# Editing a nanobody against a NifU N-terminal domain protein

The target was the NIF system FeS cluster assembly NifU N-terminal domain-containing protein from unclassified Candidatus Dependentiae.

Target sequence, possibly one domain of the protein: MVHDELLEHFKYPCNKKEIQNPDFAANSENPSCGDKISIQGIISGDKIVEIGFGGSGCVISQSTASILTEYCKNKTIDELLNINKDNILSLIKLDLGPNRLKCALLCLQVLHEALINFSNKKNK

Starting nanobody, numbered sequentially rather than by an antibody scheme: QVQLVESGGGLVQPGRSLRLSCAASGYTIDIYEMAWYRQAPGKQRELVASIDFDGSTNYADSVKGRFTISRDNGKNTVYLQMNSLKPEDTAVYYCNVNGGKYWGQGTQVTVSS

Structure prediction before any mutation:
């Protein structure tokens, strides 16, 4: 049941695409296992209105990026900057040990970097 | 506003204790490895202690057994408990996220008679 949703997102990811002229973007990789995640999107007001991800990696890293980016739609920057590790585990509906949790957190860390960079530019 | 703010430094006598705090605002830090660094005048900034999101810790040899890093995710805060302080611990102490790009002003710790 829970693994079915994760596998569905791995095989048929939501939002795995490039965004033209994004308002926010970042990328990172986990050199230990070779997972790579990029995230970009468009903001209108204080909300995410378009978002996409790219990269490669394990089932958990790619599926979590698919789930997270779908969740981001219509959310405020503040809401997304406060997603914590329990929140991401609830979104993917799994309990993970530390090594697999690192895979799940990569996309969230990339999202945070992108949004922090956007917020810093806007405040200047 | 997204920021990290260090506090708790001061002037203390050798053998005493201090507790440093690093409070984050505007974003959650519980998904990151957090670290304390220190820089004494004329020396390179060095890692003192780190704590990963899973609670795993690492310490510089010079502070192991005397310093304890901890985190309170409910308060979005990282701590450094510094016991048995020595004059050699005198430095500006900085909190940082995943070895991040930006360094604040830090908090001064001075250990002297």
């Amino acid at each position: 049941m829970v693994h079915d949703e994760l596998l569905e997102h791995f095989k048929y990811p939501c939002n795995k695409k490039e965004i033209q002229n994004p308002d926010f973007a970042a990328n990172s990789e986990n050199p230990s296992c070779g997972d790579k995640i990029s995230i970009q999107g468009i903001i209108s007001g204080d909300k995410i209105v378009e978002i996409g991800f790219g990269g490669s990696g394990c089932v958990i890293s790619q599926s979590t990026a698919s789930i997270l980016t779908e969740y981001c739609k219509n959310k405020t920057i503040d809401e997304l900057l406060n997603i914590n590790k329990d929140n991401i585990l609830s979104l993917i509906k799994l309990d993970l040990g530390p090594n697999r949790l690192k895979c799940a957190l990569l996309c969230l860390q990339v999202l945070h970097e992108a949004l922090i960079n956007f917020s810093n530019k806007k405040n200047k | 506003q997204v920021q990290l703010v260090e506090s708790g430094g001061g002037l203390v006598q050798p053998g005493r204790s201090l507790r440093l705090s690093c409070a984050a605002s505007g974003y959650t830090i519980d998904i990151y490895e957090m670290a304390w660094y220190r820089q004494a005048p004329g020396k390179q900034r060095e890692l003192v202690a780190s704590i990963d999101f899973d609670g795993s810790t690492n310490y510089a040899d010079s502070v192991k057994g005397r310093f304890t890093i901890s985190r309170d995710n409910g308060k979005n805060t990282v701590y450094l408990q510094m016991n048995s302080l020595k004059p050699e611990d005198t430095a500006v102490y900085y909190c940082n996220v995943n070895g991040g790009k930006y360094w604040g002003q830090g908090t001064q710790v001075t250990v002297s008679s």

All structures and binding outcomes here were computed predictions, not laboratory measurements.

1. The first candidate put phenylalanine in place of Tyr27 and isoleucine in place of Thr28, in the binder's CDR1 loop. The tyrosine had rested on target Leu81 and Ile116, while the threonine had touched Asn82 and Asn84 and shared a backbone hydrogen bond with Leu81. The pair was predicted to weaken binding. Both positions lost contact with Leu81, suggesting that the loop had shifted, though neither edit could be singled out.

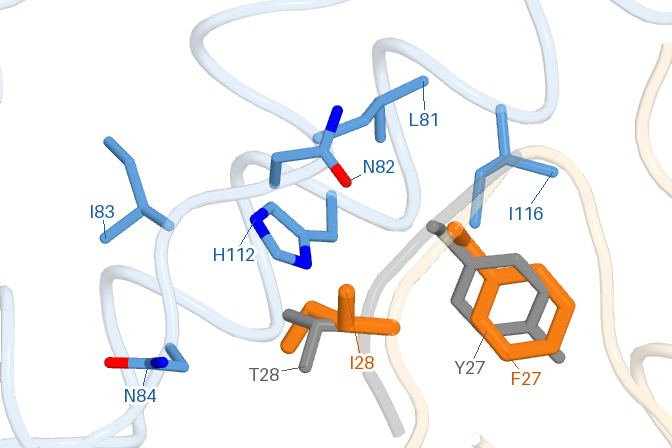
Phenylalanine in place of Tyr27 and isoleucine in place of Thr28, near target Leu81, Asn82 and Ile116, with old side chains gray, new ones orange and target residues blue. Dashes in these pictures mark polar contacts in a single prediction; the text counts only contacts that most of the models share.

2. Next came threonine in place of Asp30 and, in CDR2, isoleucine in place of Asp54. Asp30 had touched target Asn84 and hydrogen-bonded to the Lys85 backbone, and Asp54 had lain against target Pro98. This candidate came out far behind the starting design in the prediction. It could not be placed reliably on the target. Removing two negative charges beside a lysine-bearing surface may have contributed.

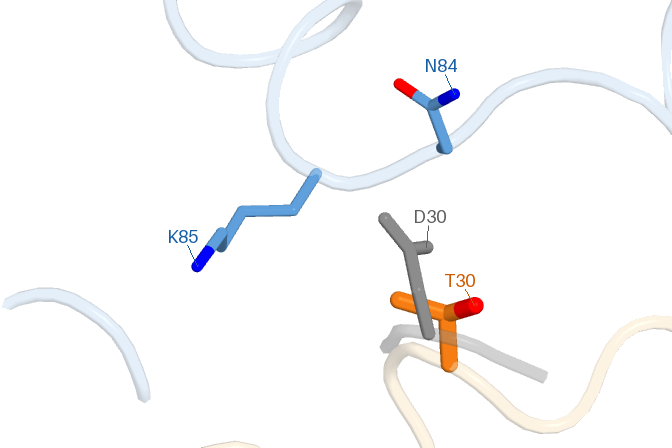
Threonine in place of Asp30, beside target Asn84 and Lys85.

3. Phenylalanine in place of Tyr32 removed the hydroxyl from a CDR1 residue that had touched target Gln109 and hydrogen-bonded to His112. The edit was predicted to improve binding, and this candidate became the incumbent, the best design so far. The ring now lay against both residues, while binder Val2 and Tyr102 reached target Ser119 and Asn120, respectively. A slightly shorter aromatic side chain apparently fitted better.

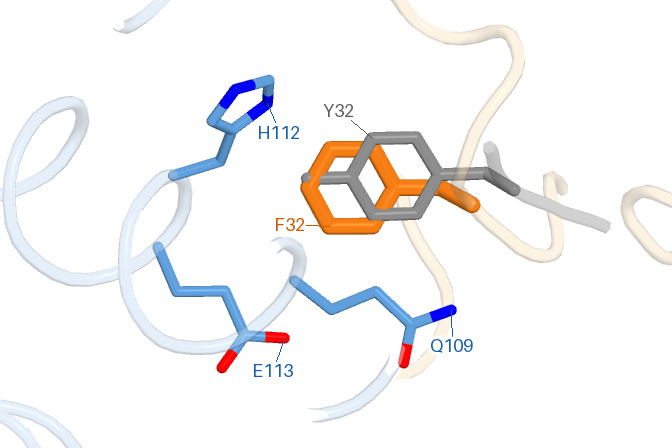
Phenylalanine in place of Tyr32, with target Gln109, His112 and Glu113.

4. In CDR2, isoleucine was tried in place of Phe53, which had contacted target Leu101, Lys102 and Leu105 and hydrogen-bonded through its backbone to Lys85. The edit was predicted to be harmless, but brought no gain and was not kept. Isoleucine reached only Leu101 and Lys102. A new salt bridge between binder Asp52 and target Lys102 may have offset the lost contacts.

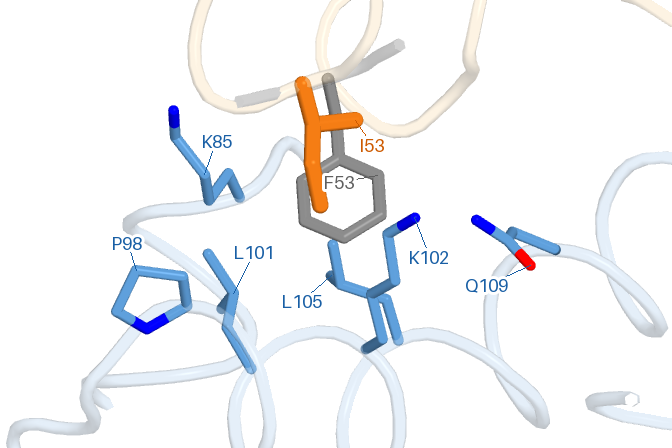
Isoleucine in place of Phe53, near target Lys85, Leu101, Lys102 and Leu105.

5. Methionine in place of Tyr27 put a flexible chain where a ring had spanned target Leu81 and Ile116. This was computed to be unfavorable. Methionine kept only the Ile116 contact, and binder Val2 parted from target Ser119. Hydrophobic character alone seemed insufficient here, perhaps because a broad, rigid ring bridges two separate side chains more easily.

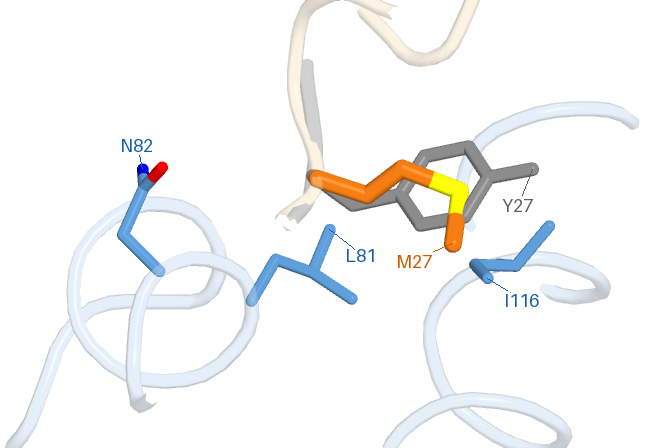
Methionine in place of Tyr27, with target Leu81, Asn82 and Ile116.

6. This candidate carried tryptophan in place of Thr28, the residue whose backbone had paired with that of target Leu81, beside Asn82 and Asn84. It was predicted to impair binding severely. No dependable bound arrangement emerged. A backbone hydrogen bond requires two chains to approach closely, and the bulky indole may have prevented that.

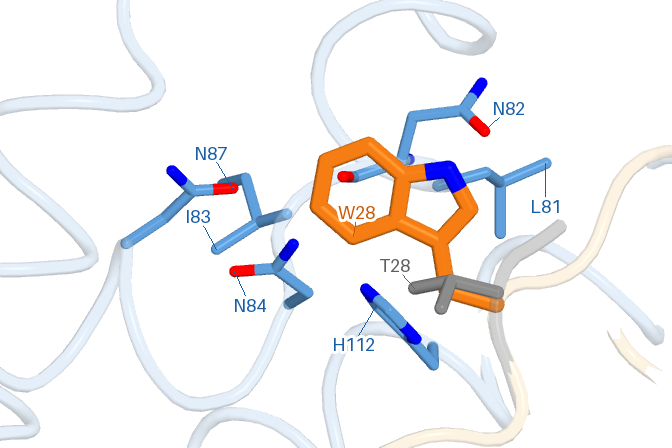
Tryptophan in place of Thr28, overlaid on the incumbent's pose near target Leu81, Asn82 and Asn84.

7. Phenylalanine in place of Tyr27 returned, now with proline in place of Ile31. Tyr27 had touched target Leu81 and Ile116. Ile31 had sat among target Asn84, Lys85, Leu105, Leu108, Gln109 and His112, its backbone hydrogen-bonded to Gln109. The pair came out ahead in the prediction, and both edits were carried forward. Phe27 met Leu81 and His112, and Pro31 kept only Asn84, Leu105 and Leu108. However, binder Asp30 gained a salt bridge and a backbone hydrogen bond to target Lys85, and binder Asp52 paired with target Lys102. Proline restricts the backbone and may have set the loop in a useful shape, although its effect was not isolated.

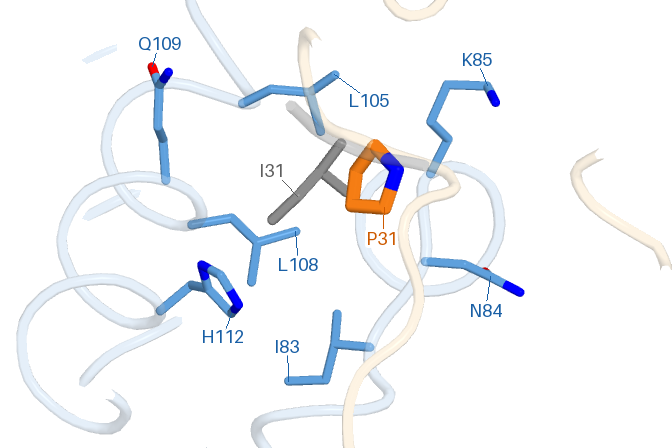
Proline in place of Ile31, among target Asn84, Leu105, Leu108 and Gln109.

8. Histidine in place of Phe32 was combined with lysine in place of Gly99, in CDR3. In the incumbent, Phe32 had leaned on target Leu108, Gln109 and His112, while Gly99 had only grazed Glu113. Together the edits were predicted to strengthen binding greatly, giving a new incumbent. His32 lay against Gln109 and His112 and hydrogen-bonded to the latter. The backbone of binder Pro31 bonded to Gln109, and binder Lys101 and Tyr102 settled against target Glu113 and Ile116, respectively. Histidine's compact, polar ring offered a plausible explanation, but Lys99, despite having no lasting partner, could have acted through charge or loop shape.

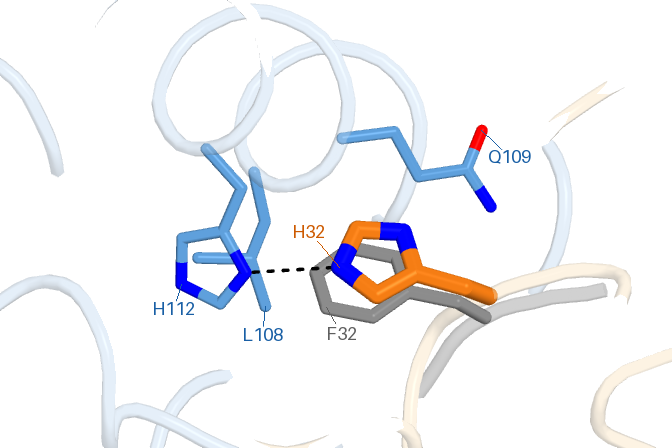
Histidine in place of Phe32, beside target Leu108, Gln109 and His112.

9. Aspartate in place of His32 and proline in place of Asp52 altered two polar links, the hydrogen bond to target His112 and the salt bridge to target Lys102. The combination was computed to be strongly unfavorable. The nanobody's position became uncertain, leaving no contacts to interpret. Losing the ring, losing the salt bridge or distorting CDR2 could each have been responsible.

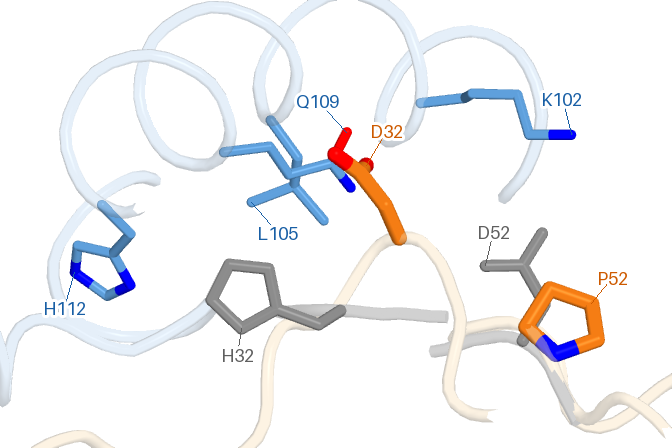
Aspartate in place of His32 and proline in place of Asp52, overlaid on the incumbent's pose near target Lys102, Gln109 and His112.

10. CDR3 received threonine in place of Lys101 and aspartate in place of Tyr102. The lysine had formed a salt bridge with target Glu113, and the tyrosine had touched target Ile116. The candidate came out level in the prediction, so the incumbent stayed. Thr101 touched Glu113 and Ile116, while Asp102 kept the Ile116 contact and hydrogen-bonded to target Asn120. These gains may have balanced the losses, which included the salt bridges to target Glu113 and Lys102.

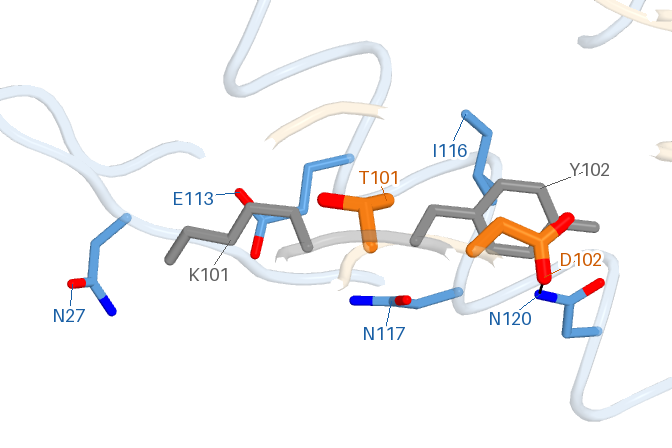
Threonine in place of Lys101 and aspartate in place of Tyr102, near target Glu113, Ile116 and Asn120.

11. Aspartate in place of Thr28 came with tyrosine in place of Phe53. Thr28 had bonded to the backbone of target Leu81 and touched Asn82, and Phe53 had covered target Lys85, Leu101, Lys102 and Leu105. The pair was predicted to be harmful. Both positions kept their contacts, and Tyr53 even added a hydrogen bond to the Lys102 backbone. The cost may have lain elsewhere, since binder Pro31 lost Leu105 and binder Asp52 lost its salt bridge.

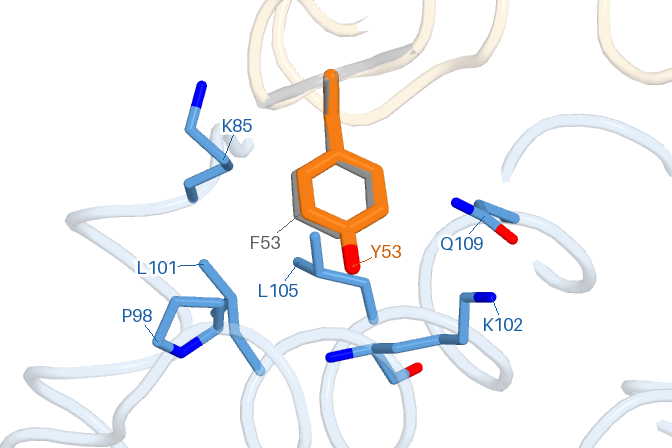
Tyrosine in place of Phe53, with target Lys85, Leu101, Lys102 and Leu105.

12. The next candidate had asparagine in place of Asp30 and glycine in place of Phe53. Asp30 had held target Lys85 through hydrogen bonds and a salt bridge, and Phe53 had covered the patch around target Leu101 and Leu105. These edits were predicted to weaken binding sharply. Asn30 touched only target Asn84, Gly53 made no persistent contact, and binder Asp52 lost its salt bridge. Removing both the charge and the ring probably outweighed the scattered contacts gained elsewhere.

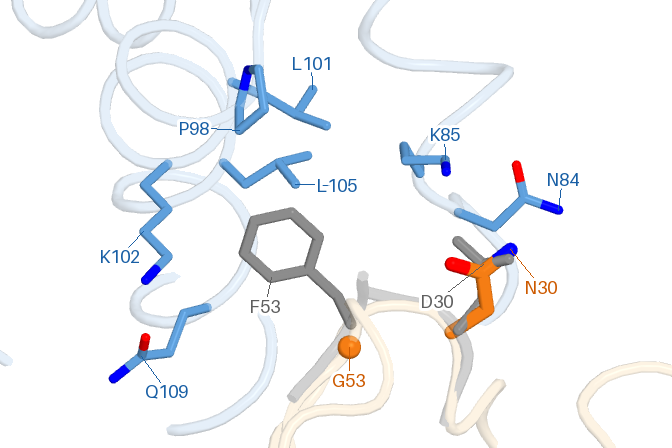
Asparagine in place of Asp30 and glycine in place of Phe53, near target Asn84, Lys85, Leu101 and Leu105.

13. Serine in place of Gly26 added a small side chain to a CDR1 residue that had only brushed target Leu81. The edit was computed to be neutral and was not adopted. Serine made equally little contact, consistent with a position on the rim of the interface.

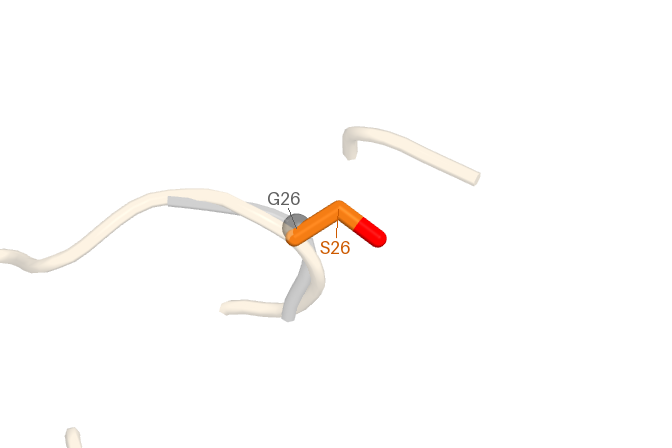
Serine in place of Gly26, with no target residue near enough to draw.

14. Leucine went in place of Pro31, which had nestled against target Leu105 and Leu108 with its backbone bonded to Gln109. In the prediction, this candidate came out far behind. Leucine kept that bond and touched Leu108, Gln109 and His112, but not Leu105. Binder Asp52 also lost target Lys102, and binder Phe53 lost target Lys85, suggesting that the larger, more flexible residue disturbed the seating of neighboring CDR2.

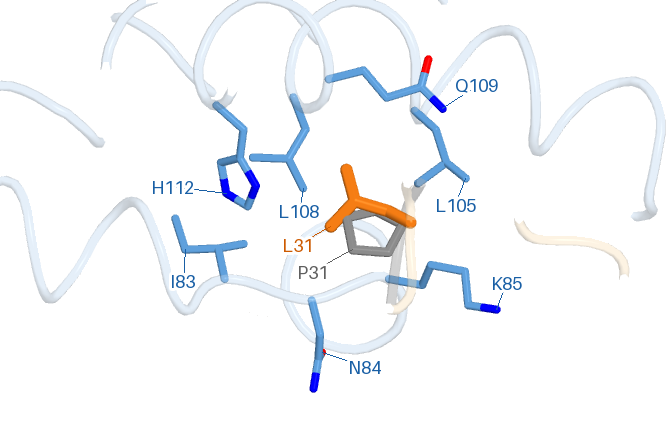
Leucine in place of Pro31, among target Leu105, Leu108, Gln109 and His112.

15. Phenylalanine in place of Pro31 brought an aromatic ring to the same site on target Leu105 and Leu108. It was predicted to be very harmful. Yet it preserved proline's contacts and added packing against target Asn84, Gln109 and His112, so the contacts did not explain the result. Taken with the leucine candidate, it suggested that proline's compactness or rigidity mattered more than reach.

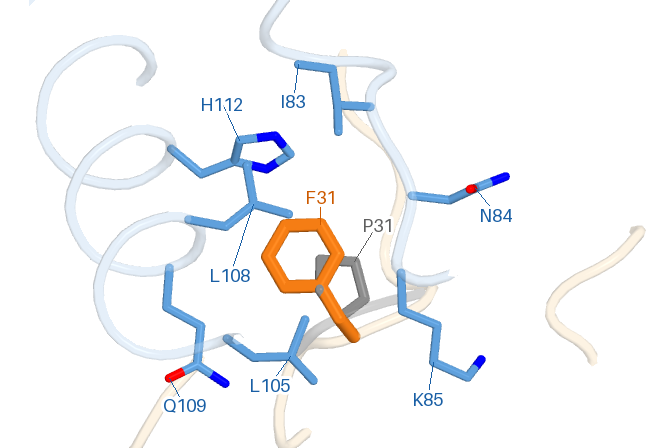
Phenylalanine in place of Pro31, near target Asn84, Leu105, Leu108 and His112.

16. Glutamate in place of Phe27 introduced a charge where the incumbent's ring had lain across target Leu81 and Ile116. The edit was predicted to impair binding greatly. No trustworthy complex was obtained. A carboxylate is costly to strip of water, and these nonpolar neighbors probably offered nothing in return.

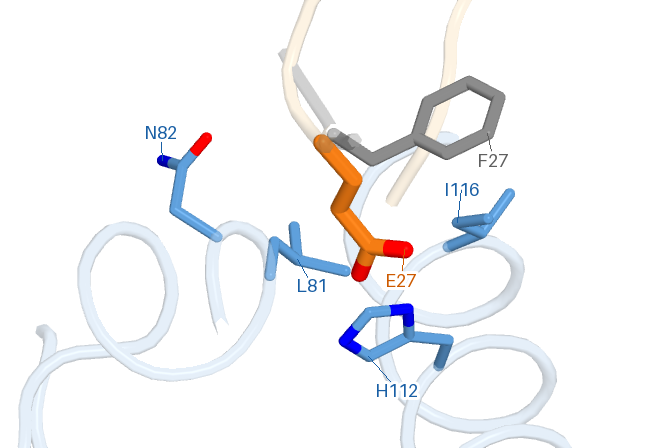
Glutamate in place of Phe27, overlaid on the incumbent's pose near target Leu81, His112 and Ile116.

17. Asparagine in place of His32 substituted an amide for the ring that had touched target Gln109 and hydrogen-bonded to His112. This was computed to be unfavorable. Asparagine held on to His112 but left Gln109, while binder Pro31 lost target Leu105 and binder Lys101 lost target Glu113. Despite some new contacts elsewhere, the hydrogen bond apparently could not make up for the ring's packing.

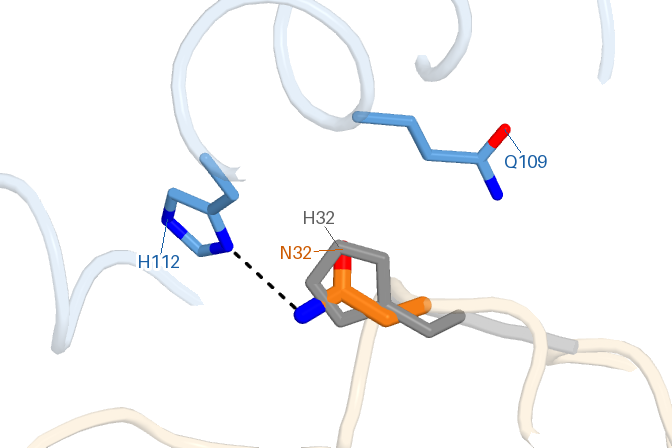
Asparagine in place of His32, beside target Gln109 and His112.

18. Phenylalanine in place of Tyr102 took the hydroxyl from a CDR3 ring resting on target Ile116. The edit was predicted to leave binding about unchanged, and the incumbent was retained. The Ile116 contact persisted, so the hydroxyl seemed to contribute little.

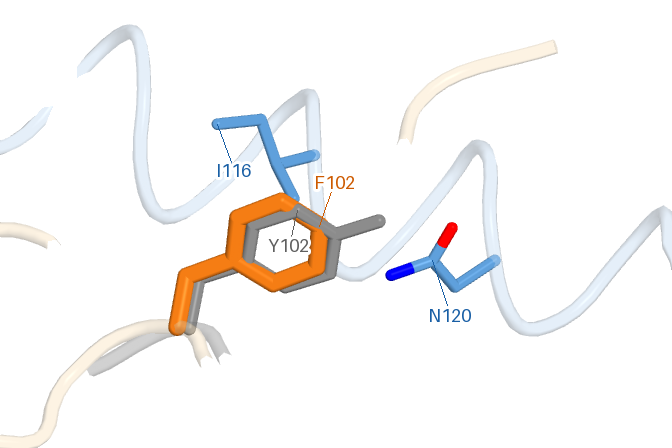
Phenylalanine in place of Tyr102, with target Ile116 and Asn120.

The best design overall was candidate 8, which came out far ahead of the start in the prediction and had a confidently modelled interface. It carried phenylalanine in place of Tyr27, proline in place of Ile31, histidine in place of Tyr32 and lysine in place of Gly99.

Final sequence: QVQLVESGGGLVQPGRSLRLSCAASGFTIDPHEMAWYRQAPGKQRELVASIDFDGSTNYADSVKGRFTISRDNGKNTVYLQMNSLKPEDTAVYYCNVNKGKYWGQGTQVTVSS

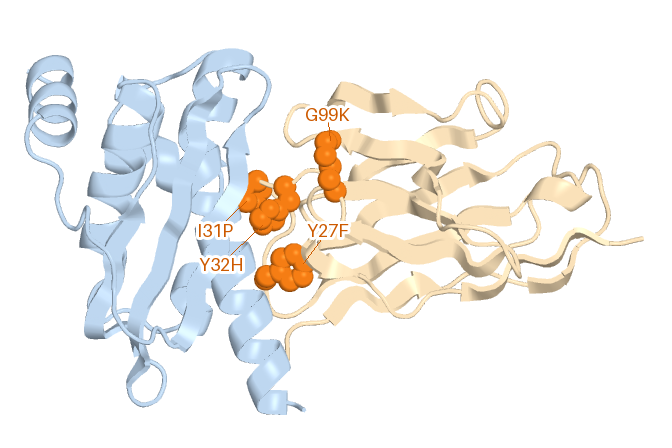
The final complex, with the target pale blue, the binder pale orange and side chains that differ from the start as orange spheres.

The predictions favored an interface carried mainly by the binder's CDR1. Position 27 suited an aromatic ring across target Leu81 and Ile116, and position 28 a small residue, threonine, with its backbone bonded to Leu81. They also favored aspartate at 30 against target Lys85, proline at 31 against target Leu105 and Leu108, and histidine at 32, which could both pack and hydrogen-bond at target His112. In CDR2, an acid at 52 facing target Lys102 and a sizeable hydrophobic residue at 53 appeared to provide support. Binder positions 26, 101 and 102 tolerated the edits tried, and the role of Lys99 remained unresolved.

The predictions disfavored a flexible or acidic side chain at binder position 27, great bulk at 28, larger hydrophobic residues at 31 and loss of the ring at 32. Every candidate that removed Asp30 or Asp52 also came out far behind, though always with a second edit. Extra contacts alone were a poor guide to predicted binding, and this target seemed to prefer side chains that fitted their own site while leaving neighboring loops well seated.